Q: The target is a Halobacteria methylase involved in ubiquinone/menaquinone biosynthesis: MAEITAAEAYDRWFDNNKPLFDSEAQAIEAQLPETWTEGVEIGCGTGKFSERLGISRGVEPSEPMAQLAEDRGISVEQGTAEDLPLPADAVDLAALLGVVGYVADLADVFSELARVVSPGGHAVVAFLQADGAFADLYDTAANNGGYPDTLEWGDPYPLEMAKKATWRDVETVLSGLRAVGFTDMTTTQTLTQPIAEAIHTTEAPSTGHDEGSWIVVRAVRE

The starting nanobody, numbered sequentially along its chain, is: QLQLVESGGGLVQAGGSLRLSCTASGFTYYMGWFRQGPGKEREFVASIDYDGSSTYYADSVKGRFTISRDNAKNTLYLQMNSLKSEDTAVYYCAAEQNPFFFSPYAARQYDYWGKGTRVTVSS

Predicted complex (target, then binder):
């Protein structure tokens, strides 16, 4: 009898949903600077994105999640996006990947990004936008207590996670970053195809934010 | 189904102390305290992880309140010192069994809630 932890189950979800993960990772990759000296993923979870993208440091509040990330070779400090265990100007890349929907106060989080990213450094913020197809699916599934049988999703996103999200729109993210001193913002998007296709087929990213569920913002700290 | 029962609320003079308790009926990974003052929205007070190695506090209570837990008794505590009138509120125990926990500050991250215990701080 093998007992799988909740953290291991979360980690396996990415493996079981590789087309979605690859689509999301490619959109992030398109917005990463070509090189960085000190990069950190904020809310790194089990380190799936960091491993894929070559980010070697993480911040994660959940010790079981952090342990799996450390097993992947990610150097993890325990902390929250709202109160980072990093000094001012500590990094030239901070990545906030899939965290926007789960934080209490986005302004506090963005203030911390501005504090820890050195002038000229980058913030990369990836999230499911409000009113996009996937956010609508997750809200509907959470309200109904399940996903449509017709979707044929073998390992759907857990309802217990979907119901905890507060999806934010792109303009809230852009204006929040600008308010704390980020500039030169660009966006890429993916997950523009119907959900039934998106869960089975990797989609290359494109410029903009007006069609896709997954949005990635790149911003420069002035 | 996990149940949370708060106790320890009451009337206390400004500058005084109270200790709140919350007994859980089963396993919890994260536990926390939230409060709702008259005419205000529910706000975060403090949170603690399973083994007590990480604690989080609202700025308004740092240095005055201490969160702790006793896993042998499935009990969460909030020691409230140097109480102020603005601490007057109904205090709610919250808990989460899932380690998928991105923000201890967000009420929506906690699936389980007690019915609350009232604290009134008089001048």
């Amino acid at each position: 009898m093998a007992e799988i932890t909740a953290a291991e189950a979360y980690d396996r979800w990415f493996d079981n949903n590789k087309p979605l993960f690859d689509s999301e990772a490619q959109a992030i990759e398109a917005q990463l600077p070509e090189t960085w000296t000190e990069g950190v993923e904020i809310g790194c979870g089990t380190g799936k994105f960091s491993e894929r993208l070559g980010i070697s440091r993480g911040v994660e509040p959940s010790e079981p999640m952090a342990q799996l990330a450390e097993d992947r070779g990610i150097s993890v400090e325990q902390g929250t996006a709202e109160d980072l265990p990093l000094p001012a100007d500590a990094v030239d890349l901070a990545a906030l990947l899939g965290v926007v929907g789960y934080v209490a106060d986005l302004a506090d989080v963005f203030s911390e990004l501005a504090r820890v990213v050195s002038p000229g450094g980058h913030a990369v913020v990836a999230f499911l936008q409000a009113d996009g197809a996937f956010a609508d699916l997750y809200d509907t599934a959470a309200n109904n207590g399940g996903y449509p049988d017709t979707l044929e999703w073998g390992d759907p996103y857990p309802l217990e996670m979907a119901k905890k999200a507060t999806w934010r729109d792109v303009e809230t993210v852009l204006s929040g970053l600008r308010a704390v001193g980020f500039t030169d913002m660009t966006t890429t998007q993916t997950l523009t195809q119907p959900i039934a296709e998106a869960i089975h087929t990797t989609e290359a990213p494109s410029t903009g934010h007006d069609e896709g569920s997954w949005i990635v913002v790149r911003a420069v700290r002035e | 189904q996990l149940q949370l029962v708060e106790s320890g609320g009451g009337l206390v003079q400004a500058g005084g102390s109270l200790r709140l308790s919350c007994t859980a009926s089963g396993f919890t990974y994260y536990m926390g305290w939230f409060r709702q003052g008259p005419g205000k929205e529910r706000e975060f007070v403090a949170s603690i992880d399973y083994d007590g190695s990480s604690t989080y506090y609202a700025d308004s209570v740092k240095g005055r309140f201490t969160i702790s837990r006793d896993n042998a008794k499935n009990t969460l505590y909030l020691q409230m010192n140097s109480l102020k009138s603005e601490d007057t509120a109904v205090y709610y125990c919250a808990a989460e069994q899932n380690p998928f926990f991105f923000s201890p500050y967000a009420a929506r991250q906690y699936d389980y809630w007690g019915k609350g215990t009232r604290v009134t701080v008089s001048s």

A: Every structure and binding effect discussed here is computed rather than measured.

Q: Should I expect D51S, S54G, N98D and F100L to leave binding intact, or change it?

A: Change it for the better, by prediction, so this variant becomes the template. D51 sits near the target's like-charged E63, whereas S51 hydrogen-bonds to it, plausibly replacing repulsion with attraction. L100 keeps phenylalanine's packing against target Y10, M65 and M161, though not A6. G54 gives up a hydrogen bond to target Q78, and D98 brings negative charge near target E160. No single swap can take the credit.

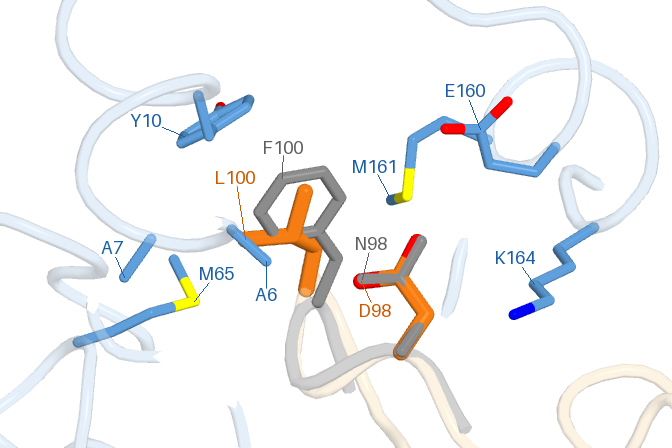
F100L and N98D near target Y10, M65, E160 and M161, with old side chains gray, new ones orange and target residues blue. Only one of the repeated predictions is pictured each time, with dashes for its possible hydrogen bonds; the discussion ignores those that don't recur across predictions.

Q: Do L100F and R108N strengthen binding?

A: No, predicted binding gets weaker, and the template stays. F100 regains target A6, but R108's hydrogen bonds to target A165 and T166 give way to one with the K164 backbone. Asparagine may be too short to reach them.

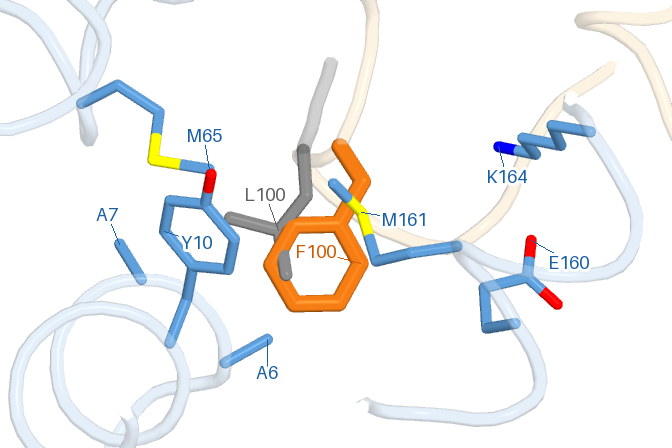
L100F beside target A6, Y10, M65 and M161.

Q: What's the effect of S51D and G54I?

A: Negative, as modelled, so neither is kept. I54 rests against target Q78, but D51 loses serine's hydrogen bond to target E63, as might be expected between two acids. The binder's D49 also lets go of Q78, and its D111 of target K164.

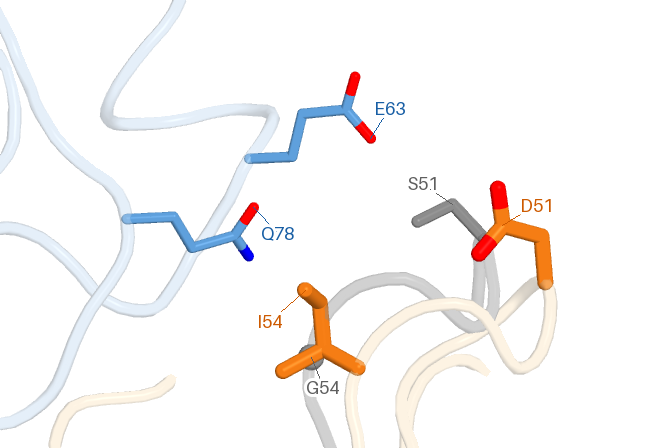
G54I and S51D with target E63 and Q78.

Q: Would D49I, Y50W, G54E and Y105F make it bind any differently from the template?

A: Yes, far more weakly in the prediction, and the variant is dropped. It cannot be placed reliably on the target, so its contacts are unknown. In the template, D49 hydrogen-bonds to target Q78, which an isoleucine side chain cannot do, and Y105 lies against target T80 and E82.

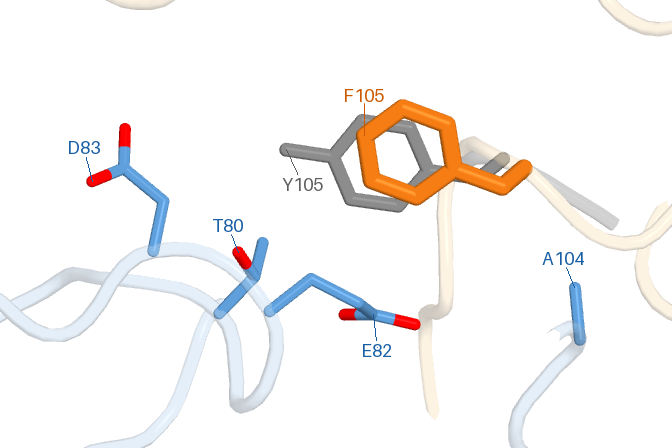
Y105F with target T80, E82, D83 and A104.

Q: Should I expect Y29G, Y50D, D98R and L100F to change binding?

A: Yes, much for the worse, by prediction, so the template stands. G29 loses tyrosine's hold on target E63 and P64, and D50 puts an acid beside E63, while the hydrogen bonds from binder D49 and S51 disappear. R98 finds no lasting partner, and F100 occupies leucine's patch. Lost packing and charge repulsion may both contribute.

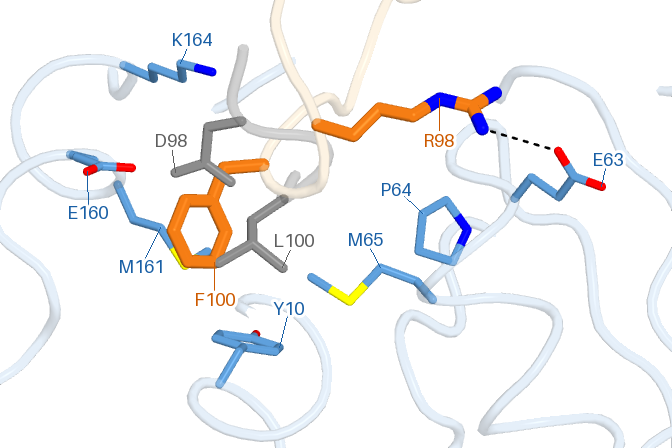
L100F and D98R near target Y10, M65, E160 and K164.

Q: Do Y30W and Q97G strengthen binding?

A: No, computed binding stays about the same, and the template is unchanged. Y30's hydrogen bond to the backbone of target P61 becomes tryptophan packing against P61 and S62, perhaps an even trade. Binder position 97 has no steady contact either way.

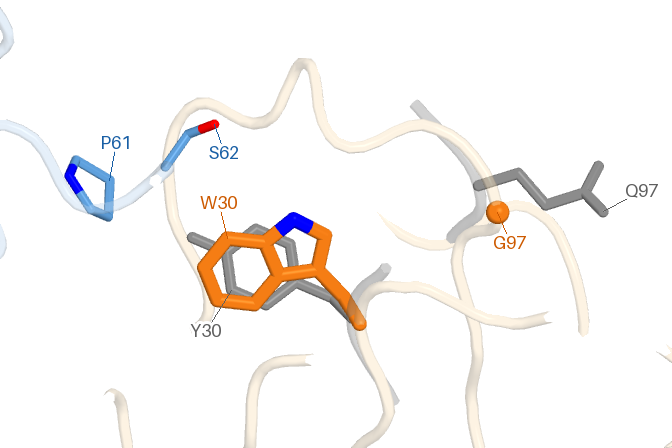
Y30W and Q97G with target P61 and S62.

Q: What's the effect of F27V, Y29W, G54Y and Q109K?

A: Negative, by prediction, so none carries forward. The nanobody shifts: residue 29 leaves target E63 and P64 for A6, and Y54 spreads over the target around P61 and Q78. K109 gains a hydrogen bond to the backbone of target Y102, and residue 27 stays out of contact. Binder D49, S51 and S103 lose their hydrogen bonds to target Q78, E63 and E82, which may outweigh the added packing.

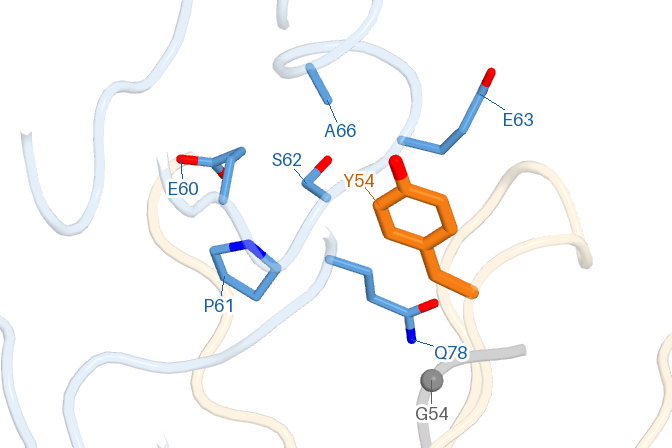
G54Y among target P61, S62, E63, A66 and Q78.

Q: Would S53H and Y105S leave it binding any differently?

A: Yes, it is expected to bind more weakly, and the template holds. H53 loses serine's hydrogen bonds to target E63 and Q78, and binder S51 releases E63 too. S105 hydrogen-bonds to target E82 but lacks the ring that covers T80 and E82. Either swap could be responsible.

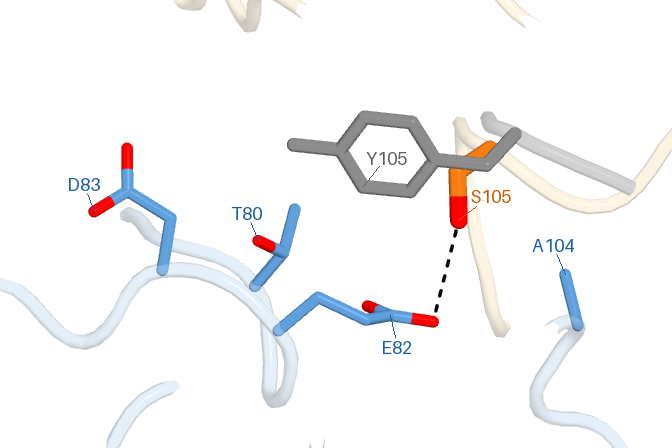
Y105S beside target T80 and E82.

Q: Should G54S and L100Y leave binding intact, or change it?

A: Change it for the worse, as computed, so both are set aside. S54 gains a hydrogen bond to target Q78, and Y100 keeps leucine's packing while bonding to the backbone of target A6. Despite these gains, binder S51 again loses its bond to target E63, one possible cause.

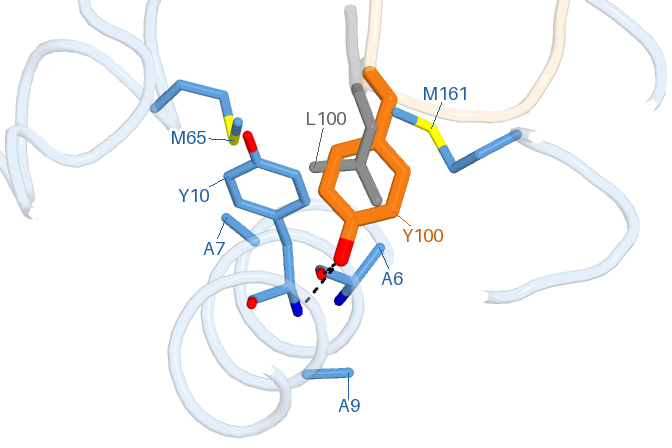
L100Y among target A6, Y10, M65 and M161.

Q: Do E96D and P99G strengthen binding?

A: Yes, they strengthen predicted binding, making this the new template. The shorter D96 only grazes target K164, where E96 forms a salt bridge. G99 trades proline's packing on target A6 and P64 for a backbone hydrogen bond to S62. The backbones of binder Y50 and S51 also bond to target E63, so a more flexible loop may let the nanobody settle better.

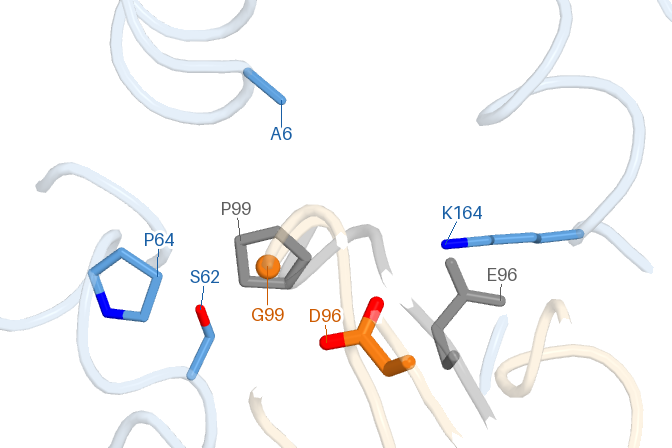
P99G and E96D with target A6, S62, P64 and K164.

Q: What's the effect of Y30L and Y50R?

A: Positive, as modelled, and both join the template. Their own contacts don't explain it: L30 abandons tyrosine's contacts with target P61 and Q78, and residue 50 loses its backbone bond to target E63. However, binder F101 now nestles against target P61 and S62, and binder S53 bonds to Q78. Arginine's charge may also suit the acidic neighbourhood.

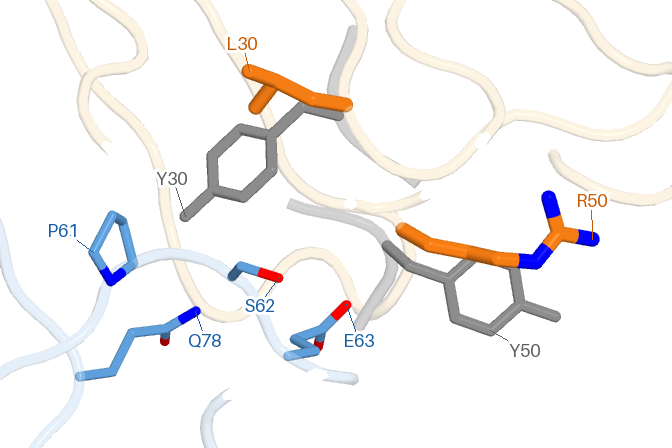
Y30L and Y50R near target P61, S62, E63 and Q78.

Q: Would L100T and R108Q make it bind any differently from that template?

A: No, essentially no differently by prediction, so it remains the template. T100 loses leucine's contact with target Y10 but touches A6, M65 and M161 and adds a hydrogen bond to K164. Q108 preserves arginine's bonds to target A165 and T166, suggesting that reach matters more than charge here.

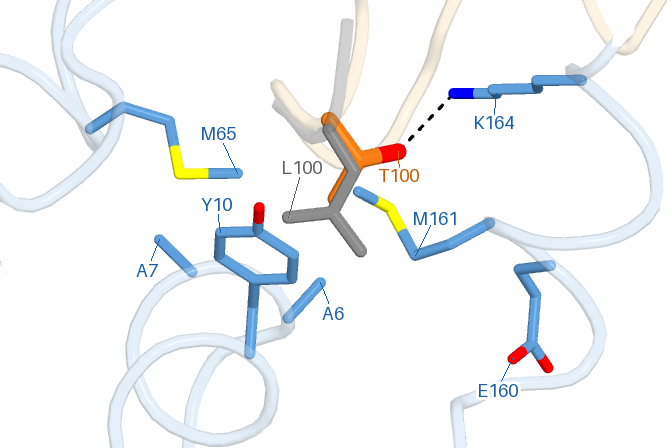
L100T with target A6, Y10, M65, M161 and K164.

Q: Should I expect L100R, F101L, P104I and Y105R to leave binding intact?

A: No, expect a large change for the worse, and none is kept. No dependable bound arrangement emerges, so contacts can't explain it. The swaps replace template residues that pack against target Y10, M161, P61 and T80, and charged arginines may suit those surfaces poorly.

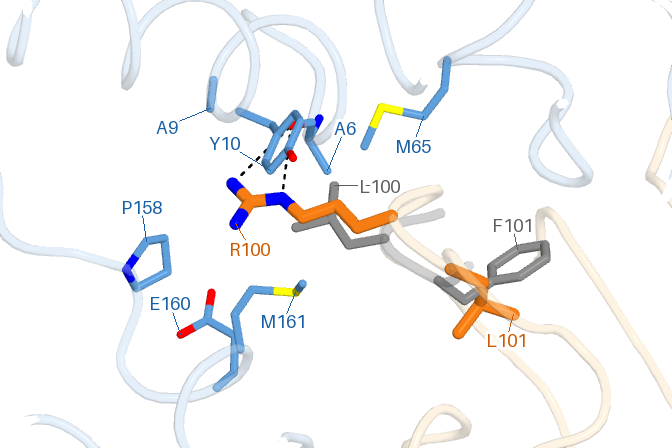
L100R and F101L with target Y10, M65, E160 and M161.

Q: Do Y29F, D96W, F101L and S103T strengthen binding?

A: No, predicted binding gets far weaker, and the template stays. F29, L101 and T103 keep their predecessors' partners, but W96 merely leans on target K164, where D96 forms a salt bridge in the current template. Binder L100 also loses its backbone bond to K164, and binder D111 nears the like-charged target E160. Disruption around that lysine is a plausible cause.

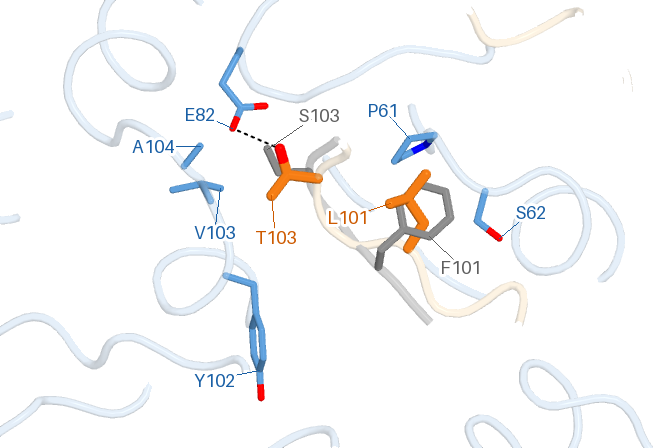
F101L and S103T near target P61, S62, E82 and V103.

Q: Which design comes out best overall?

A: The one carrying Y30L, Y50R, D51S, S54G, E96D, N98D, P99G and F100L. It is predicted to bind far better than the start, with a confidently modelled interface: QLQLVESGGGLVQAGGSLRLSCTASGFTYLMGWFRQGPGKEREFVASIDRSGSGTYYADSVKGRFTISRDNAKNTLYLQMNSLKSEDTAVYYCAADQDGLFFSPYAARQYDYWGKGTRVTVSS

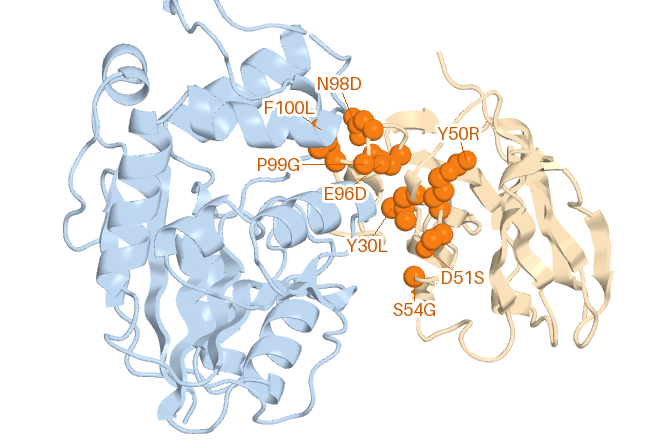
The final complex, with the target pale blue, the binder pale orange and side chains that differ from the start as orange spheres.

Q: What does this target want from a binder?

A: The predictions favor small hydrogen-bonding residues facing target E63 and Q78, namely binder D49, S51 and S53, with glycine at 54. They favor a moderate-sized side chain at 100 against the target's hydrophobic patch around M161, and a flexible glycine at 99. Further packing comes from binder Y29 on target P64, F101 on P61, F102 on M65, Y102 and M161, and Y56, P104 and Y105 around T80. Binder acids at 96, 98 and 111 pair with target K164, S103 bonds to target E82, and a long polar residue at 108 reaches target A165 and T166.

Because the swaps come in groups, the cautions are inferences. The predictions lean against acids at 50 or 51, bulk at 54 or 96, aromatics or arginine at 100, a short side chain at 108, and replacing Y29 or Y105. Extra contacts tend not to pay when the hydrogen bonds around target E63 are lost.